An isoleucine stood at the heart of the site on the bacterial UPF0434 protein COR54_18745, set in a run of hydrophobic loop residues with a lysine and glutamates nearby. The binder was a nanobody, numbered here sequentially along its chain. All structures and binding outcomes that follow came from a model, and none was measured.

Target sequence: MTIDAELLKILACPESKKPLAYFREEGFLFCPDSRLKYPVKDGVPVLIVEEAERLDEASASTLEKRARESGLL

Starting nanobody: QVQLQESGGGLVQAGGSLRLSCAASGSISSLIQAGWYRQAPGKQREFVAISTEGQEYYAGSVKGRFTISRDNAKNTVYLQMNSLEPEDTAVYYCNVYVNREAYWGQGTQVTVSA

A model of the two together, with the target as the first chain:
């Protein structure tokens, strides 16, 4: 189960209010600005900051590069 | 263990209104995120509305007609559906995120006749 494309287009990071990159195969939404990864459970985004994984700068930079190369941003 | 009970579905004529309810019971943490999805025959389940941390999201097809709301004291989420159209006919499922897991209701049928 994946996130609906229409929904993905309107989602925003609860912390930064910026768009999210959806890593479909890995099952998370990523915000480069806040460096937060949000879970996706059964195609439902979990948009709760306390449930998100916060990445260090190096990991976030690598993930942002992957997102841009894949057209997710 | 968390249990969800949807109610409020039924048969209504086009232009009518319904209010769906989804009550969560059991061992429940704070109800921060809840939503509604629907599935019409032969189609994939689709997003209808989500309420989370002060933000509400609606599918374009229902925006302006449907309103999600929550009563956290009763662990209940609602969907007010106005100006119903035949295309809104589906089984409606509530979803809640509690106890670090997503839970789904069994669904309630909404049928909108022309």

That isoleucine, the target's I48, initially touched binder residues I32 and Q33 in CDR1, E53 in CDR2 and Y97 in CDR3. The binder's Y57, also in CDR2, rested on a neighbouring hydrophobic patch. The starting nanobody served as the first running best.

## Design 1

With E to K at position 53, Y to H at 57 and R to K at 100, predicted affinity decreased. The binder's Y57 had covered the target's L7, I10, L11 and L47 and hydrogen-bonded to the A12 backbone. Histidine, smaller and more polar, reached only I10. In CDR3, lysine kept the arginine's salt bridge to the target's E51, so lost hydrophobic cover seemed the likelier cost.

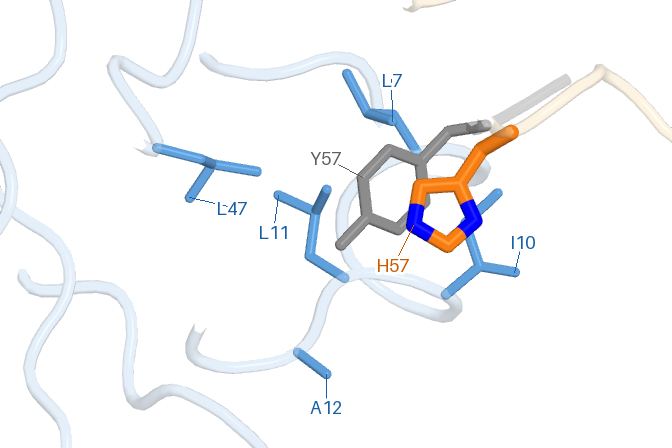
Y to H at position 57 beside the target's L7, I10, L11, A12 and L47, with the old side chain gray, the new one orange and target residues blue. Each close-up shows one of several predicted models, with close polar atoms joined by dashes; the text follows the consensus of the predictions, so the two can differ.

## Design 2

When I to K at position 50, E to G at 53 and Y to H at 97 were made, modelled binding was severely compromised. No reliable pose emerged, so the new contacts were unknown. The binder's I50 had lain against the target's L7 and P45, plausibly a poor place for a charge, and Y97 had spanned the target's K41, V46, I48 and E51.

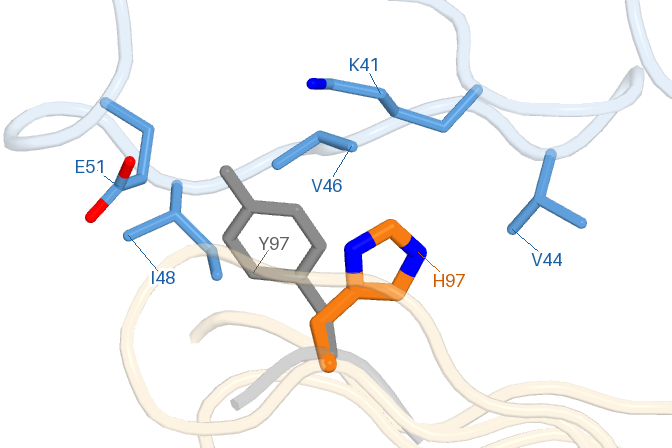
Y to H at position 97, laid onto the earlier design's pose, near the target's K41, V46, I48 and E51.

## Design 3

Q to N at position 33, T to A at 52 and R to I at 100 sent predicted binding far below the running best. The binder's Q33 had hydrogen-bonded to the target backbone at P45 and L47, but the shorter asparagine reached only P45. Alanine lost the threonine's bond to the L47 backbone, and isoleucine could not pair with the target's E51. Polar contacts had probably been removed with too little gained in exchange.

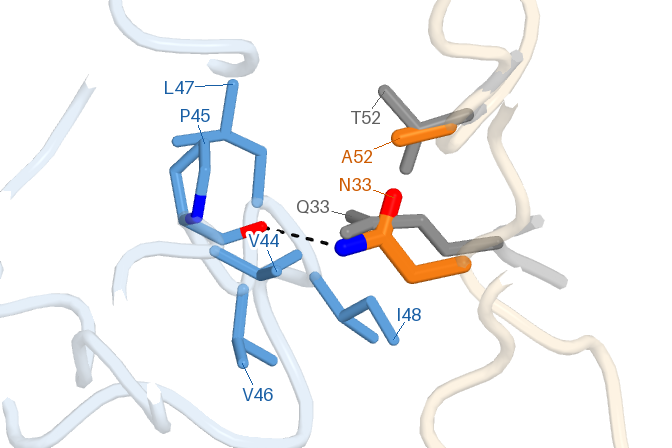
Q to N at position 33 and T to A at 52, beside the target's P45, L47 and I48.

## Design 4

Given Q to Y at position 33, N to E at 95 and Y to Q at 97, the target was expected to be held much more weakly. The new tyrosine touched the target's V44 and I48 but lost the bond to the L47 backbone. Glutamine at 97 kept only the target's V46 from the ring's broad footprint, while glutamate put a charge against the nonpolar V44. Any of these could have contributed.

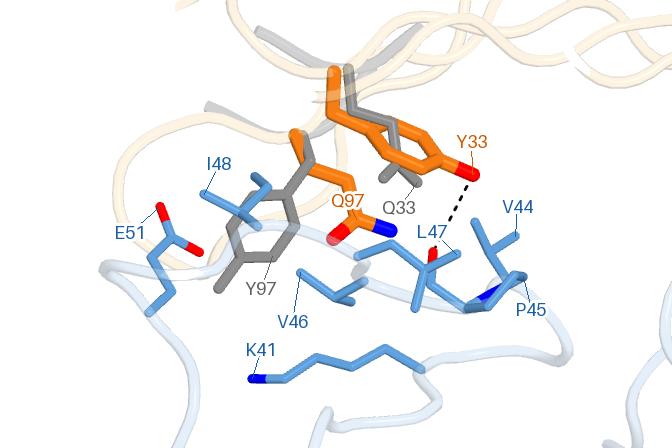
Q to Y at position 33 and Y to Q at 97, with the target's K41, V44, P45, V46, L47, I48 and E51.

## Design 5

In the computational screen, I to V at position 50, E to A at 53 and Y to F at 97 were predicted to leave binding about unchanged. Phenylalanine still covered the target's K41, V46, I48 and E51 without hydrogen-bonding to E51, suggesting that the ring mattered more than its hydroxyl. Valine only grazed the target's L7, and alanine gave up contact with I48 while removing a like charge near E50. The running best stayed.

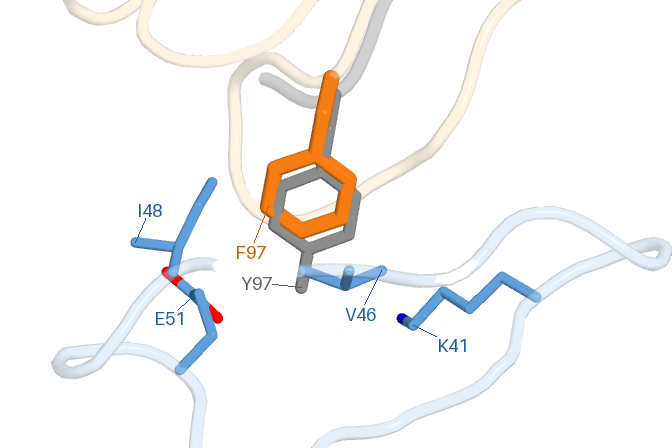
Y to F at position 97 against the target's K41, V46, I48 and E51.

## Design 6

The variant with E to L at position 53, Y to R at 57 and N to P at 95 was computed to be much the weaker binder. Arginine touched the target's I10 and bonded to its backbone but left L7, L11 and L47, a nonpolar surface ill suited to a charged group. Leucine found no lasting partner. Proline still met the target's V44, though it may have strained the base of CDR3.

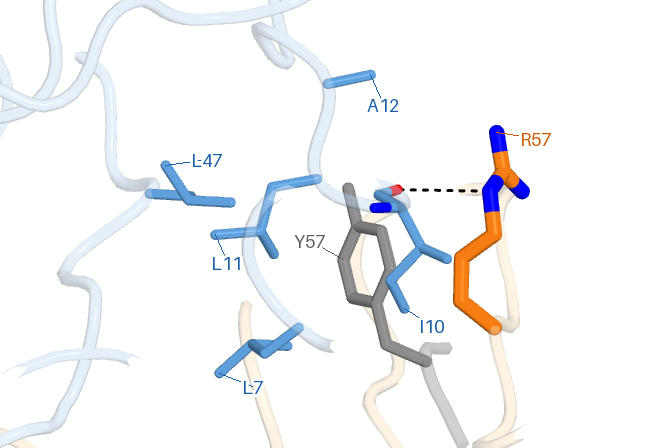
Y to R at position 57 beside the target's L7, I10, L11, A12 and L47.

## Design 7

With Q to I at position 33, T to M at 52 and N to I at 95, predicted affinity stayed roughly put. The binder's hydrogen bonds from 33 and 52 to the target backbone vanished. However, I33 lay against the target's V44, V46 and I48, M52 against L47, and I95 against V44. Nonpolar contact apparently compensated on this greasy loop, though the running best was not displaced.

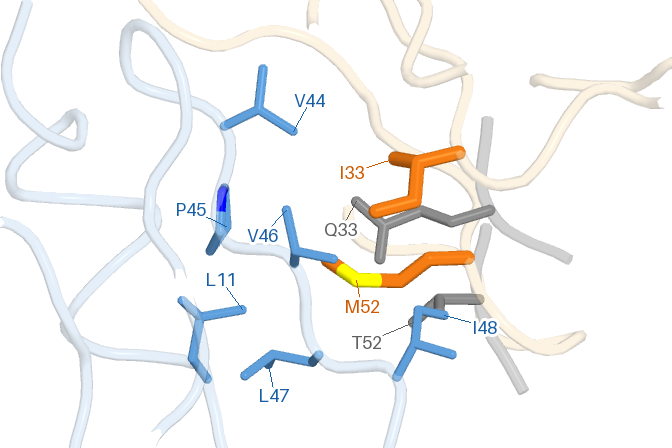
Q to I at position 33 and T to M at 52, along the target's V44, V46, L47 and I48.

## Design 8

When I to L at position 32, E to D at 53 and Y to F at 57 were made, modelled binding suffered. Leucine kept the contact with the target's I48, which the shortened acid at 53 lost. Phenylalanine held the target's I10, L11 and L47 but dropped L7 and the bond to A12, whose backbone the binder's Q55 took up. The contacts did not single out a cause, and the starting nanobody remained the running best.

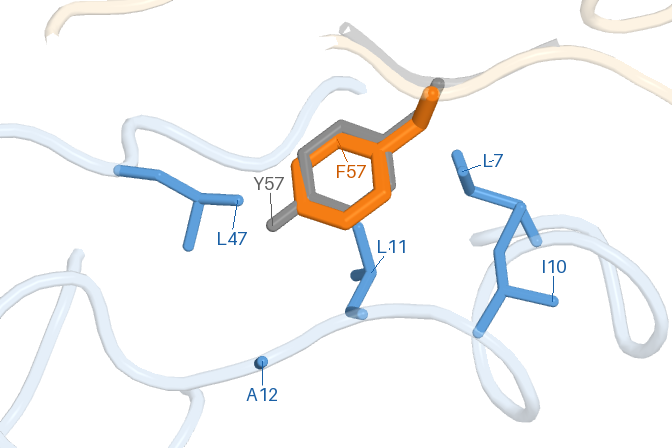
Y to F at position 57 near the target's L7, I10, L11, A12 and L47.

## Design 9

I to L at position 32, G to R at 54 and Q to V at 55 raised predicted binding above the running best. Neither 54 nor 55 had made lasting contact before. Now arginine lay along the target's P14 and V49 and formed a salt bridge with E50, while valine met P14 and L47. Leucine stayed on the target's I48. The wider CDR2 footprint probably outweighed the loss of the binder's T52 hydrogen bond. All three replacements were carried forward.

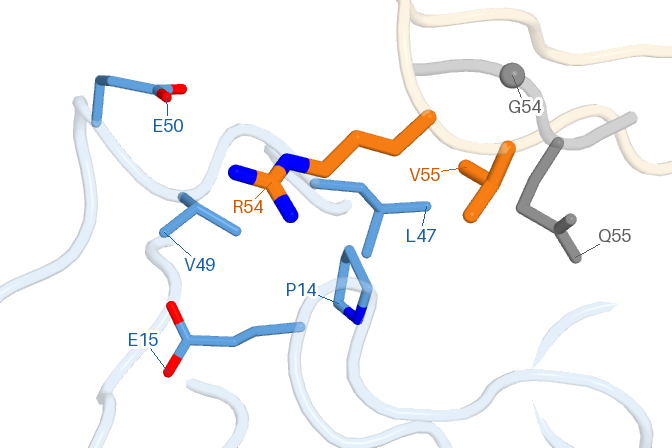
G to R at position 54 and Q to V at 55, with the target's P14, L47, V49 and E50.

## Design 10

Given L to F at position 32, T to L at 52 and Y to F at 57, the target was expected to be held far more weakly. F32 lost the target's I48, perhaps because the rigid ring fitted poorly. L52 added contact with the target's P14, but the binder's R54 lost it, hinting at crowding. F57 again gave up the target's L7 and A12.

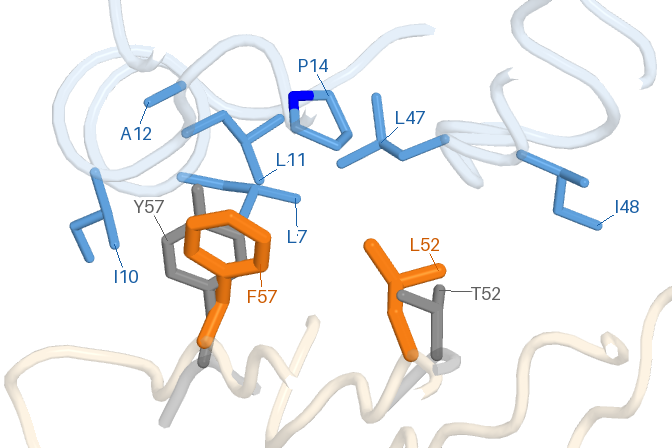
Y to F at position 57 and T to L at 52, near the target's I10, L11, P14 and L47.

## Design 11

Y to F at position 57, Y to L at 58 and E to T at 101 were predicted to leave binding much as it was. The ring at 57 still covered the target's I10, L11 and L47, so its hydroxyl appeared dispensable. Positions 58 and 101 had only brushed the target's I10 and K41, respectively, and had little to lose. Design 9 remained the running best.

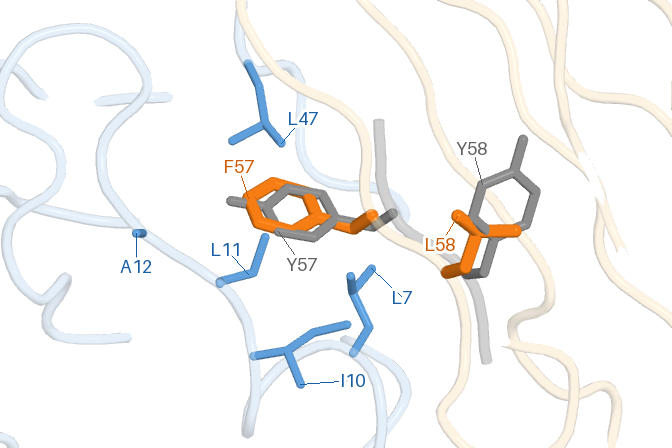
Y to F at position 57 and Y to L at 58, beside the target's I10, L11 and L47.

## Design 12

The variant with L to K at position 32, R to L at 54 and E to Q at 101 was computed to be neither clearly stronger nor weaker. Lysine still touched the target's I48, presumably through its hydrocarbon stem, and glutamine made no lasting contact. L54 kept the target's P14 but lost V49 and the E50 salt bridge, suggesting that the charge pair was optional. Nothing was carried forward.

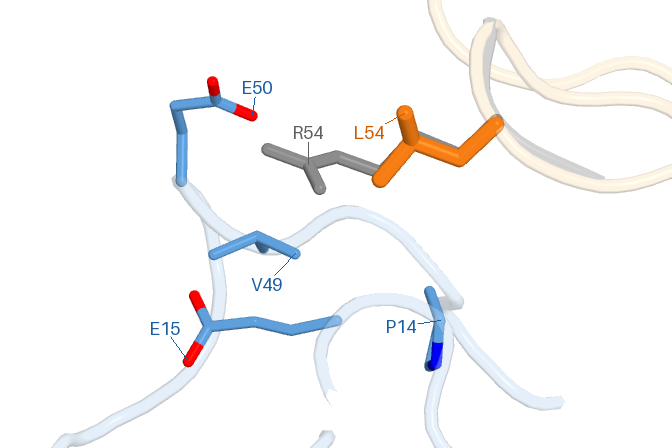
R to L at position 54 near the target's P14, V49 and E50.

## Design 13

With L to F at position 32, Y to R at 57 and Y to D at 58, predicted affinity fell sharply. Phenylalanine again missed the target's I48, arginine again held only I10, and aspartate had no steady partner. The binder's T52, R54 and V55 also lost contacts, as though much of CDR2 had loosened.

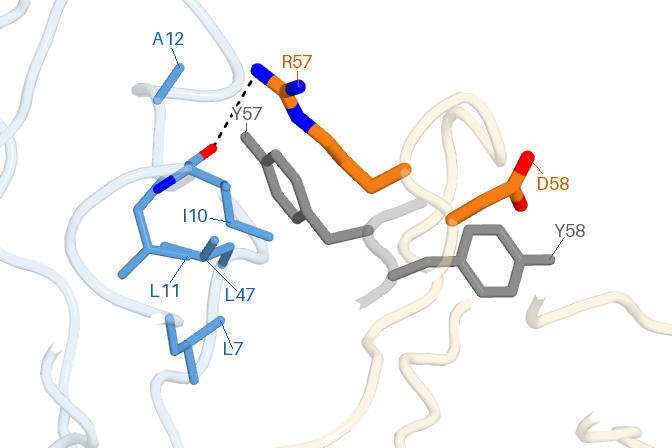
Y to R at position 57 and Y to D at 58, beside the target's L7, I10, L11 and L47.

## Design 14

When L to I at position 31, Y to F at 57 and A to L at 102 were made, modelled binding improved. In CDR3, alanine had touched only the target's K41, whereas leucine also reached V44. F57 kept the target's I10, L11 and L47, and position 31 stayed out of steady contact. The added hydrophobic reach at 102 was a plausible but unisolated cause. This design became the running best with all three replacements.

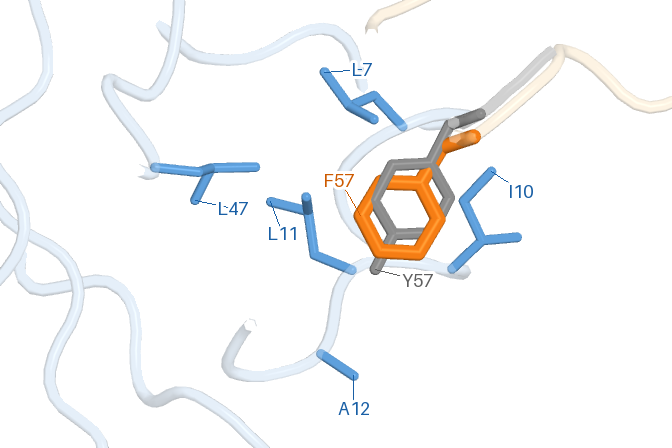
Y to F at position 57 among the target's L7, I10, L11, A12 and L47.

## Design 15

I to V at position 28, S to R at 30 and F to Y at 57 left predicted binding level with the running best. Neither CDR1 position held the target before or after. Tyrosine regained the target's L7 and the A12 backbone bond without evident benefit, and the replacements were not kept.

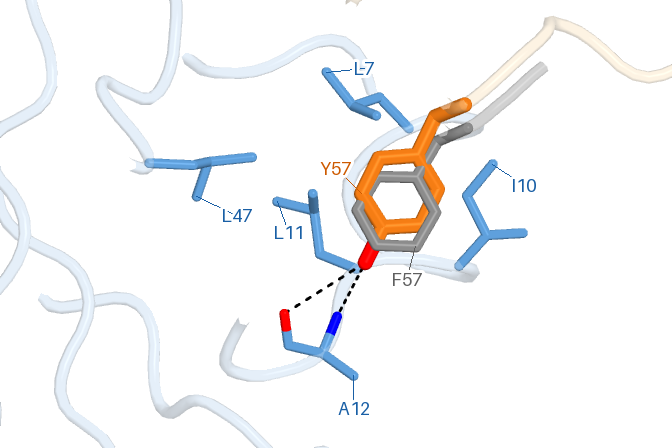
F to Y at position 57 with the target's L7, I10, L11, A12 and L47.

## Design 16

Given L to K at position 32, R to L at 54 and F to Y at 57, the target was expected to be held about equally tightly. K32 stayed on the target's I48, L54 kept P14 without the E50 salt bridge, and Y57 recovered L7 and A12. Each position again seemed to accept either side chain, and the running best stood.

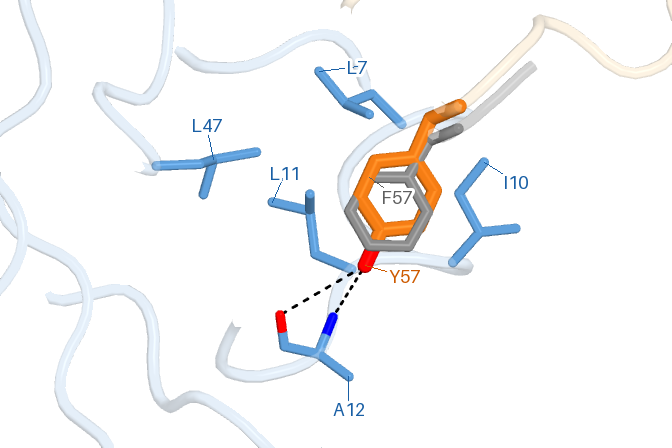
F to Y at position 57 beside the target's L7, I10, L11, A12 and L47.

## What the target asked of a binder

Design 14 was the best overall, with a confidently modelled interface and predicted binding far above the start. It carried the replacements I31, L32, R54, V55, F57 and L102.

Final nanobody: QVQLQESGGGLVQAGGSLRLSCAASGSISSILQAGWYRQAPGKQREFVAISTERVEFYAGSVKGRFTISRDNAKNTVYLQMNSLEPEDTAVYYCNVYVNRELYWGQGTQVTVSA

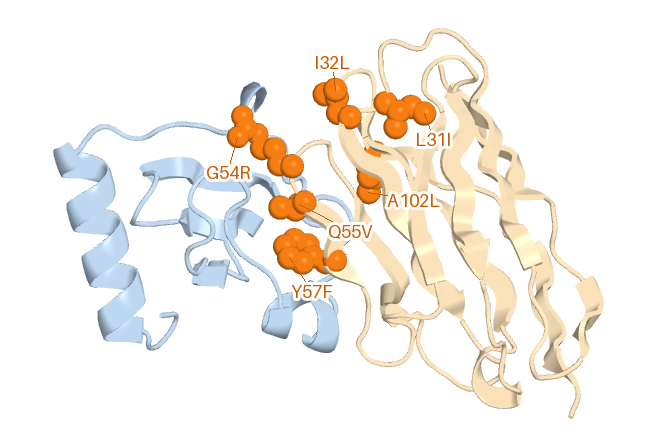
The final complex, with the target pale blue, the binder pale orange and side chains differing from the start as orange spheres.

Because replacements came in groups, preferences at single positions remained inferences. The predictions favored aromatic rings at binder position 57, over the target's I10, L11 and L47, and at 97, over its K41, V46, I48 and E51. Tyrosine or phenylalanine could serve at either. They also favored added hydrocarbon contact from 54 and 55 onto the target's P14, and from 102 onto its K41 and V44. Position 32 accepted an aliphatic or flexible chain against the target's I48. Position 33 accepted glutamine, which bonded to the target backbone, or isoleucine, which substituted nonpolar contact. Arginine at 100, beside the target's E51, was never bettered.

The predictions argued against histidine or arginine at binder position 57, histidine or glutamine at 97, and phenylalanine at 32. More tentatively, they disfavored asparagine or tyrosine at 33, alanine or leucine at 52, proline at 95, and charges at 50 or 95, which faced the target's nonpolar residues.